# Reading a nanobody interface on carboxymuconolactone decarboxylase

The starting design is a nanobody that sits on a largely helical surface of carboxymuconolactone decarboxylase from Mycobacteriaceae, using all three CDR loops and part of its framework.

Target sequence: MSSGDSRRDTLIRLTCGRSLSLPPLAVEVDLIEESTEADRVVAAFAEQFATDVSGIGDNQRKRLLATVGDNAFRTVTTIFIADFVPRVWAGCEALGLGRPGYVSVVEWNHESDPVDALLNGFAPAVARLRSLDPVTAEIVRLRGAAQHHCRLCKSLRDRDALDSGGSEDMYGQIEDYESAENLTEAQKSALRYVDALIWSPASIGVEVAAGVRHHFSEKQAFELTLDVMRNACNKIAVSLGADAPRVASGTDRYSIGDDGQPVYADIA

Starting nanobody: QLQLVESGGGLVQAGGSMRLSCAASGSFISDLMGWHRQAPGKQRELVAAISDDDTYEDDSVKGRFTISRDNTKNTVYLQMNSLKVEDTAVYYCARIRVFFGLDKYWGQGTQVTVSS

Predicted starting complex, target first:
């Protein structure tokens, strides 16, 4: 149904744009009239999601579920897209890149399925990219996991990265990467950019952008930016309290299958 | 693929109790799981949801229904107490997938009929 969904999508997009201090995803209406209580609940959730997803508490989560019911996953996926596509645009602009084609695929009309577009289109397509080495990609993923406090993400290890020279000693240094002895300057430059996209997307520093351009080709920088978004899809899990670790202790390994989807050792 | 199988439904008198079970063919420890219901002529509605950290029960069933899970058995439960005739519905278990890969999976449903 287009009219009710259109209004809510506009509210979400404007809220995320304001929270990020970035131009929002395209909207047909530049102002929304007085909000219902449902609108206020969704907007507050979107604001916290964009600002710091780990700050969504049990009461806010319960209120969202009560408000949107069966539409919870679709609603939060819509919030994520409105939250993260503007960051990707800002990152690409800061790096002197064009907008990625995958970003335009997730641009909505009101009849698109945002869940399918994100999880079956965008995320697997990005997971199949191979311009970045596996260790750099994994370090980037783990930094995002730490910044979003994603327990599920922290409990996972990419097998290709481990096979390519990644190690728990190296991963243990990501929290304080500027002091790390086991991380290269290229890796540190990538991590500074991850932090900028997550915490200050409207003001990505000239030195941060220069570092990425110095160490990475345009194709690699493009993939790095898309990887930050793909990895941040797990903000949806964090926001809904569905980010329990895969294992009680230690870590679980996974691979990316030919279709771009994760394959877990316990299921494979 | 993942399969969800609901069981435990049937006929019960008003005021009675019943427990529904949803057995999954694989782990859902990292998933948001939910119970939904659809009464004749009505839209499907979320009744309860459970994550690792917390539970949600809709206001219409709060205090009467409790959702829980047993991760070692890959099973989600809905304990329904103080049943009312308006609780009559087909009850569905669903997985609300929250990371990579879309899985809009519903069970086949189990009928709960509450007689006066």
């Amino acid at each position: 149904m287009s009219s009710g969904d259109s209004r809510r999508d506009t509210l979400i997009r404007l809220t995320c744009g304001r929270s990020l201090s970035l131009p929002p995803l395209a909207v047909e209406v530049d102002l929304i009239e007085e909000s219902t209580e449902a609108d206020r609940v969704v907007a507050a959730f979107a604001e916290q999601f964009a600002t710091d997803v780990s700050g969504i508490g049990d009461n806010q989560r319960k209120r969202l579920l009560a408000t949107v019911g069966d539409n919870a996953f679709r609603t939060v996926t819509t919030i994520f897209i409105a939250d993260f596509v503007p960051r990707v645009w800002a990152g690409c602009e800061a790096l002197g890149l064009g907008r990625p084609g995958y970003v335009s695929v997730v641009e909505w009309n009101h009849e698109s399925d945002p869940v399918d577009a994100l999880l079956n289109g965008f995320a697997p397509a990005v997971a199949r990219l191979r311009s970045l080495d596996p260790v750099t990609a994994e370090i980037v993923r783990l930094r995002g996991a730490a910044q979003h406090h994603c327990r599920l993400c922290k409990s996972l290890r990419d097998r290709d990265a481990l096979d390519s020279g990644g190690s728990e000693d190296m991963y243990g240094q990501i929290e304080d990467y500027e002091s790390a002895e086991n991380l290269t300057e290229a890796q540190k430059s990538a991590l500074r950019y991850v932090d900028a996209l997550i915490w200050s997307p409207a003001s990505i520093g000239v030195e941060v952008a220069a570092g990425v351009r110095h160490h990475f080709s345009e194709k690699q920088a493009f993939e790095l930016t898309l990887d930050v978004m793909r990895n941040a899809c797990n903000k949806i899990a964090v926001s809904l309290g569905a980010d329990a670790p895969r294992v009680a202790s230690g870590t679980d390994r996974y691979s990316i299958g030919d279709d771009g989807q994760p394959v877990y050792a316990d299921i494979a | 693929q993942l399969q969800l199988v609901e069981s435990g439904g049937g006929l019960v008198q008003a005021g009675g109790s019943m427990r529904l079970s949803c057995a999954a063919s694989g782990s859902f420890i990292s998933d948001l799981m939910g119970w939904h219901r659809q009464a004749p002529g009505k839209q499907r509605e979320l009744v309860a949801a459970i994550s690792d950290d917390d539970t949600y029960e809709d206001d219409s069933v709060k205090g009467r229904f409790t959702i829980s899970r047993d991760n070692t058995k890959n099973t989600v439960y809905l304990q329904m107490n103080s049943l009312k005739v308006e609780d009559t519905a087909v009850y569905y278990c669903a997985r609300i997938r929250v990371f990579f890969g879309l899985d809009k999976y519903w069970g086949q449903g189990t009928q709960v009929t509450v007689s006066s």

Residues are numbered sequentially along each chain, not by an antibody scheme. CDR3 lays hydrophobic side chains against the target's Phe73, Val115, Leu152 and Tyr264. CDR1 and CDR2 meet the target loop around Gly241 and Ala244, while the framework hydrogen-bonds to the target's Asp70.

All structures and binding changes here are computed predictions, not measurements. Each trial mutates the best design so far, called the parent, and is compared with it.

## Trial 1: Asp54→Ser and Phe100→Leu

Asp54 in CDR2 lies against the target's Asp58, and Phe100 in CDR3 rests on the target's Arg230 and Pro262. What happens when both become smaller?

Prediction: The variant is expected to bind much more tightly and becomes the parent. Ser54 hydrogen-bonds to Asp58, replacing a close pairing of negative charges. Leu100 contacts the target's Arg230, Asn231 and Tyr254, and the backbone at binder positions 98 and 100 hydrogen-bonds to the target's Asn234. Less repulsion and a better-seated CDR3 may both help, but their contributions cannot be separated.

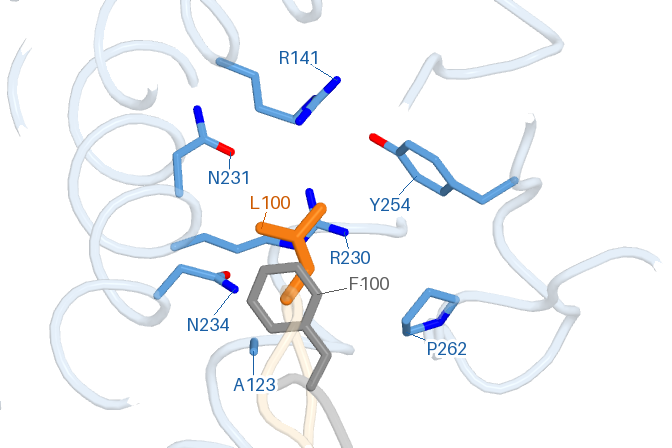
Phe100→Leu, with the old side chain gray, the new one orange, and target residues including Arg230, Asn234 and Tyr254 blue. The close-ups each come from a single predicted structure, whose polar contacts are dashed; the description keeps to bonds found in a majority of the models.

## Trial 2: Asp31→Tyr

Asp31 in CDR1 only grazes the target's Ala242. Does an aromatic side chain here make a difference?

Prediction: Computed affinity rises, and Tyr31 is carried forward. The tyrosine also just grazes Ala242, so its own contacts do not explain the gain. Nearby, the binder's Asp52 gains hydrogen bonds to the target backbone at Gly241 and Ala244 but loses its salt bridge to Arg151. The benefit may therefore be indirect.

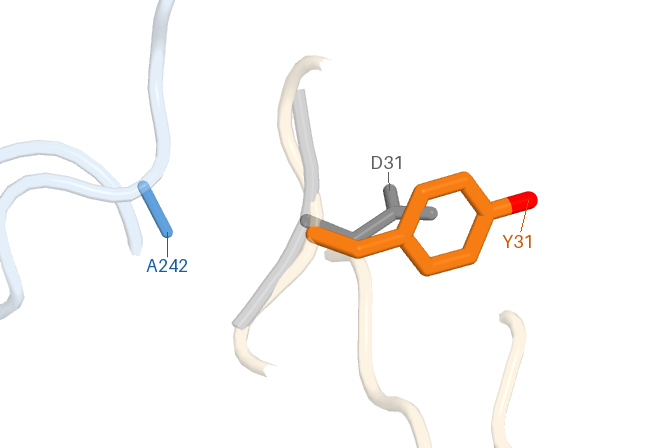
Asp31→Tyr beside the target's Ala242.

## Trial 3: Leu32→Phe

Leu32 in CDR1 makes only marginal contact with the target's Leu240 and Ala242. How does a larger hydrophobic residue fare?

Prediction: The model favors tighter binding, and Phe32 joins the parent. Its ring settles against the target's Leu65, Phe73 and Leu240, while the binder's Val98 and Leu102 give up contact with Phe73. Phenylalanine probably fills a hydrophobic patch that leucine scarcely reaches.

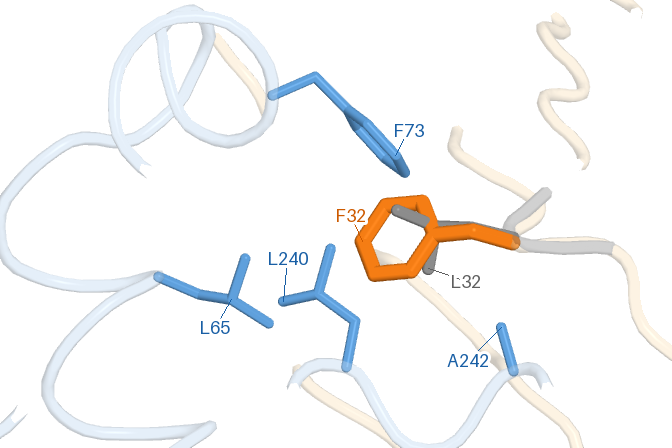
Leu32→Phe with the target's Leu65, Phe73, Leu240 and Ala242.

## Trial 4: Leu100→Glu

Leu100 in CDR3 lies against the target's Arg230 and Tyr254, its backbone hydrogen-bonded to Asn234. What does a negative charge do here?

Prediction: Modelled affinity falls sharply, so Leu100 stays. Glu100 loses those contacts and instead meets the target's Leu156 and Tyr264, forming no salt bridge with Arg230. A carboxylate is costly to strip of water, and these neighbors probably offer too little in return.

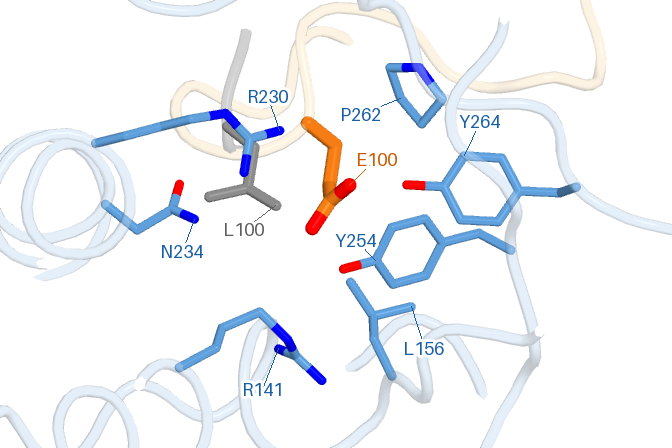
Leu100→Glu among target residues including Leu156, Arg230, Tyr254 and Tyr264.

## Trial 5: Gly101→Tyr

Gly101 in CDR3 lightly brushes the target's Leu119, Gln261 and Pro262. What follows from giving it a large side chain?

Prediction: This variant is predicted to bind more weakly, and the parent keeps glycine. Tyr101 makes fuller contact with Gln261 and Pro262, so the contacts alone do not explain the loss. Glycine may permit a loop shape that tyrosine strains.

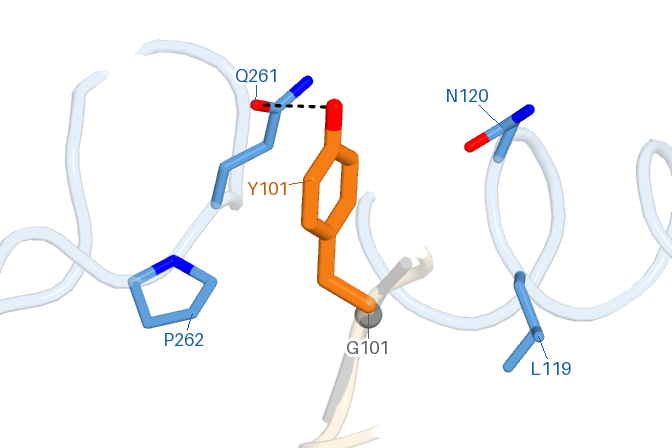
Gly101→Tyr near the target's Leu119, Asn120, Gln261 and Pro262.

## Trial 6: Phe32→Ile

Phe32 in CDR1 spans the target's Leu65, Phe73 and Leu240. How does a branched aliphatic side chain compare?

Prediction: Weaker binding is expected, and Phe32 remains. Ile32 touches the target's Leu240 and Ala242 but misses Leu65 and Phe73. Together with the earlier leucine, this suggests that the patch rewards the ring's reach and shape as well as hydrophobicity.

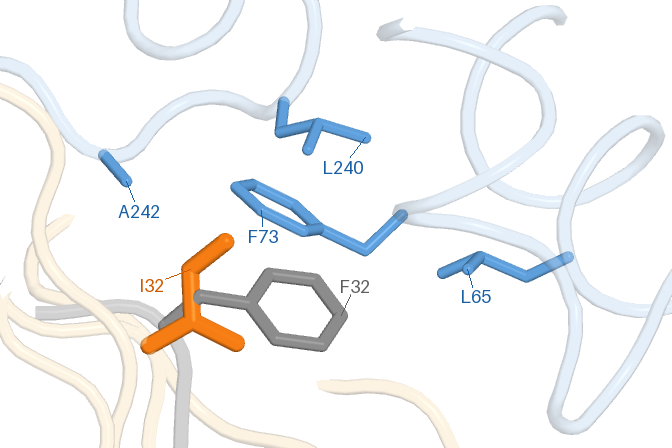
Phe32→Ile with the target's Leu65, Phe73, Leu240 and Ala242.

## Trial 7: Tyr56→Glu

Tyr56 in CDR2 lies along a target helix at Lys62, Leu65 and Ala66. How does an acid fare beside that lysine?

Prediction: Computed affinity falls, leaving the parent unchanged. Glu56 still touches Lys62 and Leu65 but forms no salt bridge and loses Ala66. The binder's Ser54 also loses its hydrogen bond to the target's Asp58. A broad ring probably covers this partly nonpolar helix face better.

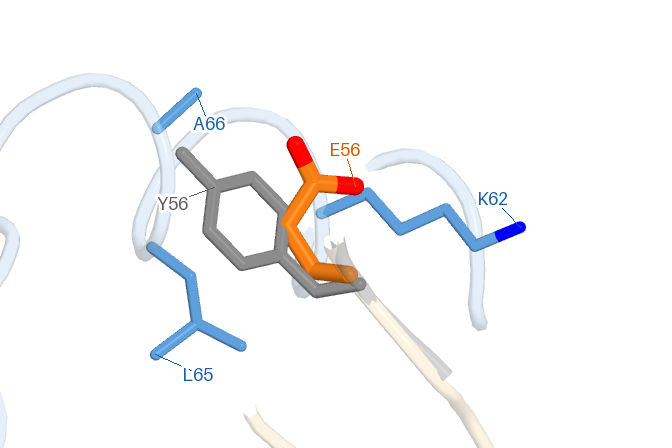
Tyr56→Glu beside the target's Lys62, Leu65 and Ala66.

## Trial 8: Tyr56→Pro and Arg97→Ser

The binder's Tyr56 covers that same helix, while Arg97 in CDR3 contacts the target's Leu152 and Tyr264, close to the positive charge of its Arg246. What comes of replacing both?

Prediction: Binding is modelled as far weaker, and neither mutation is kept. Pro56 has no stable target contact, and Ser97 hardly reaches Leu152. The nanobody shifts, and framework residues His36 and Arg44 lose their hydrogen bond and salt bridge to the target's Asp70. Lost packing at either mutated site could be responsible.

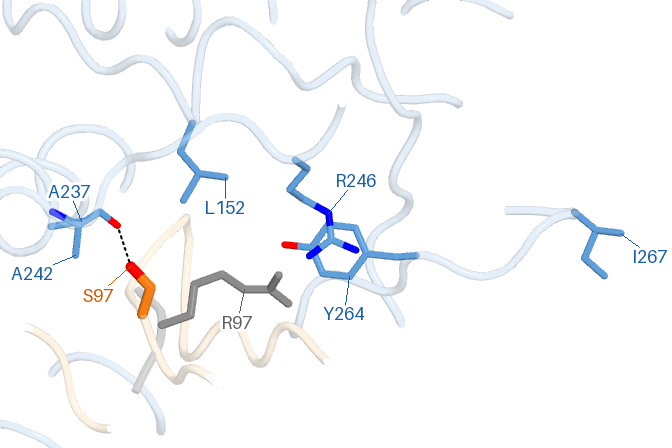
Arg97→Ser with target residues including Leu152, Arg246 and Tyr264.

## Trial 9: Phe99→Tyr

Phe99 in CDR3 is surrounded by the target's Leu152, Cys153, Leu156, Tyr254, Pro262 and Tyr264. What does adding a hydroxyl do?

Prediction: The variant is expected to bind more weakly, so Phe99 is retained. Tyr99 hydrogen-bonds to the target's Arg141 and touches its Asn234, but leaves Tyr254, Pro262 and Tyr264. The new bond apparently does not repay the lost packing.

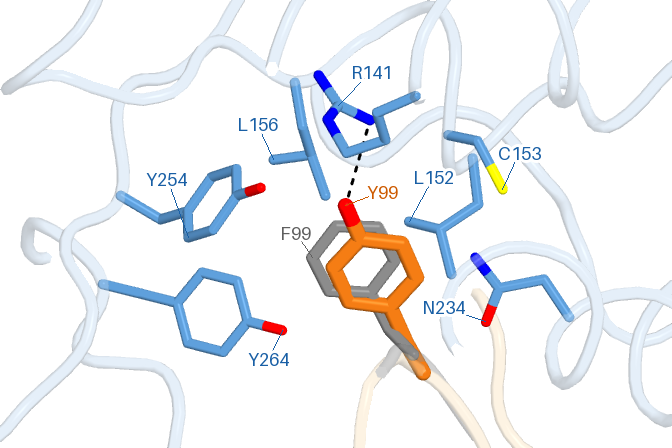
Phe99→Tyr among target residues including Arg141, Leu152, Tyr254 and Tyr264.

## Trial 10: Ile96→Leu

Ile96 in CDR3 rests on the target's Phe73. Does moving the side chain's branch point matter?

Prediction: Modelled affinity is about the same, and the parent keeps Ile96. Leucine also contacts Phe73, probably supplying an equivalent hydrophobic surface.

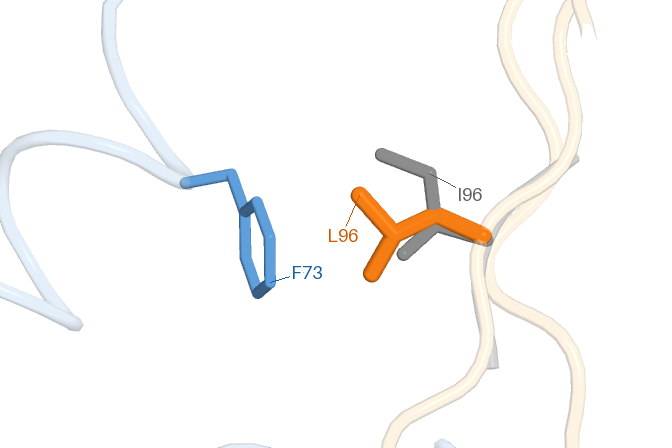
Ile96→Leu beside the target's Phe73.

## Trial 11: Ser30→Val

Ser30 in CDR1 sits against the target's Leu152. How does a nonpolar residue fare next to that leucine?

Prediction: Computed affinity drops steeply, and Ser30 stays. Val30 contacts the target's Ala244 instead of Leu152, and the framework's Arg44 loses its salt bridge to the target's Asp70. The branched side chain may disturb how the nanobody seats, though the contacts do not clearly account for so large a loss.

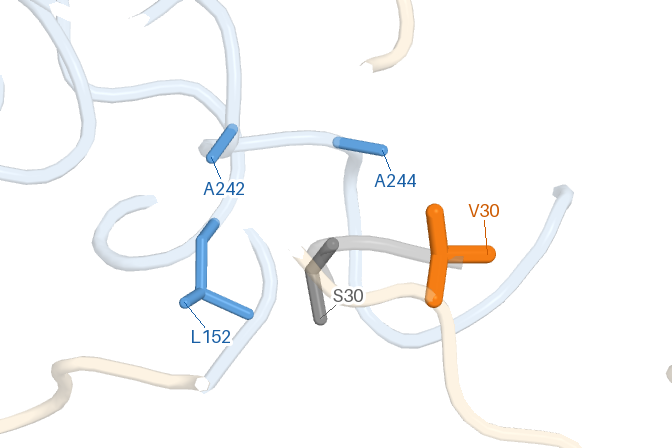
Ser30→Val with the target's Leu152, Ala242 and Ala244.

## Trial 12: Arg97→Trp

Arg97 in CDR3 touches the target's Leu152 and Tyr264 and lies near its like-charged Arg246. What happens with a large, neutral ring?

Prediction: Much weaker binding is predicted, so the parent retains Arg97. Trp97 still contacts Leu152 and Tyr264, but the binder's Ser30, Arg44 and Ser51 lose packing against the target's Leu152, Asp70 and Ala242, respectively. The rigid ring may displace other parts of the interface, outweighing any relief of charge repulsion.

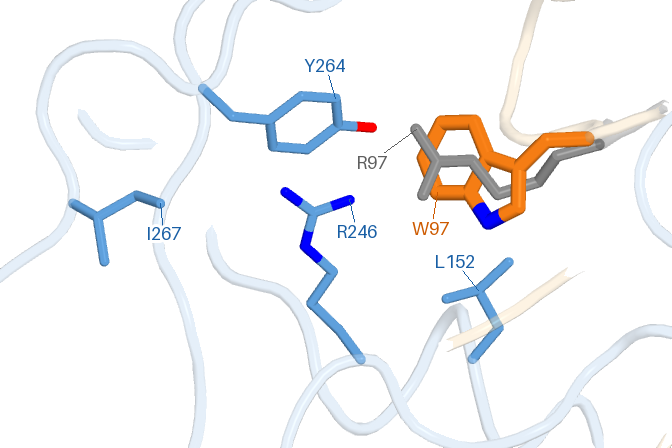
Arg97→Trp near the target's Leu152, Arg246, Tyr264 and Ile267.

## Trial 13: Ile96→Val

The binder's Ile96 contacts the target's Phe73. What is the effect of trimming it by one carbon?

Prediction: Expected affinity holds roughly steady, and the parent is unchanged. Val96 still reaches Phe73, suggesting that the extra carbon contributes little.

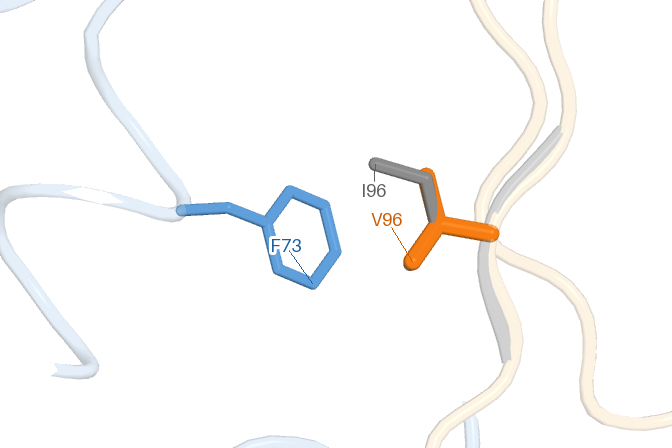
Ile96→Val beside the target's Phe73.

## Trial 14: Ile96→Met

The binder's Ile96 offers the target's Phe73 a compact, branched surface. How does a longer, flexible side chain compare?

Prediction: The model shows essentially no change in binding, and Ile96 remains. Met96 keeps the Phe73 contact, as leucine and valine do, so this position seems tolerant of hydrophobic shape.

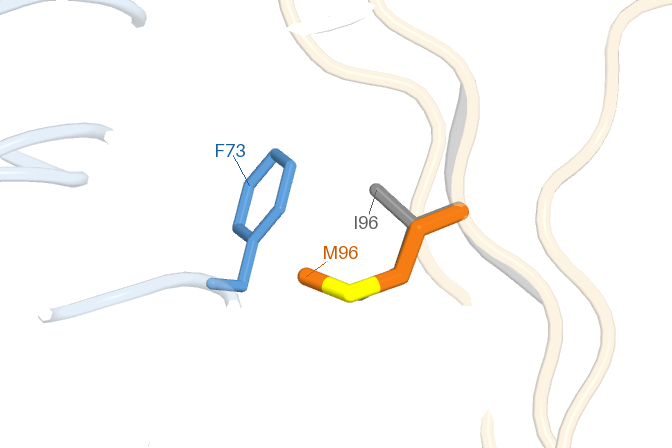
Ile96→Met beside the target's Phe73.

## The best design

The best design overall comes from trial 3 and carries Asp31→Tyr, Leu32→Phe, Asp54→Ser and Phe100→Leu. It is predicted to bind much more tightly than the start, with a confidently modelled interface.

Final nanobody: QLQLVESGGGLVQAGGSMRLSCAASGSFISYFMGWHRQAPGKQRELVAAISDDSTYEDDSVKGRFTISRDNTKNTVYLQMNSLKVEDTAVYYCARIRVFLGLDKYWGQGTQVTVSS

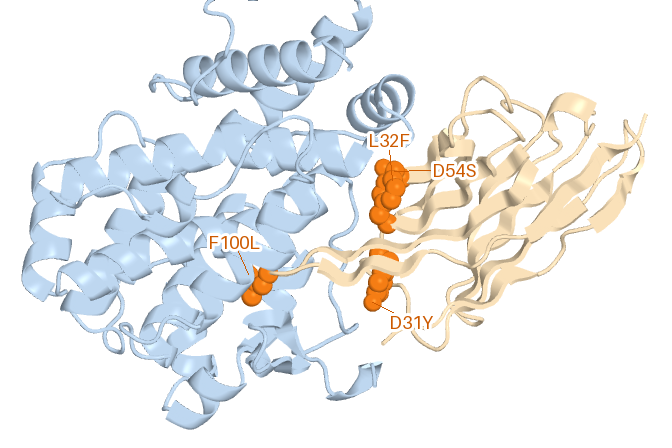
The final complex, with the target pale blue, the binder pale orange and the side chains that differ from the start as orange spheres.

## What this target wants from a binder

The predictions favor well-fitted hydrophobic side chains at the main contacts. The binder's Phe32 covers the target's Leu65, Phe73 and Leu240, its Tyr56 lies on the helix bearing Leu65, and its Phe99 fills the pocket around the target's Leu152 and Tyr264. Binder position 96 accepts isoleucine, leucine, valine or methionine about equally.

Ser54, a neutral hydrogen-bond partner for the target's Asp58, and Leu100, against the target's Arg230 and Tyr254, are favored as a pair. The predictions also prefer the binder's Tyr31, perhaps indirectly, along with small residues at positions 30 and 101 and flexible arginine at 97. CDR2 hydrogen bonds to the target backbone from Leu240 to Ala244, and framework contacts with the target's Asp70, complete the interface.

The predictions disfavor glutamate at binder position 56 or 100, even with a positive target residue nearby, as well as leucine or isoleucine at 32 and a hydroxyl on the ring at 99. They also argue against the added bulk of Val30, Trp97 or Tyr101, and against combining Pro56 with Ser97.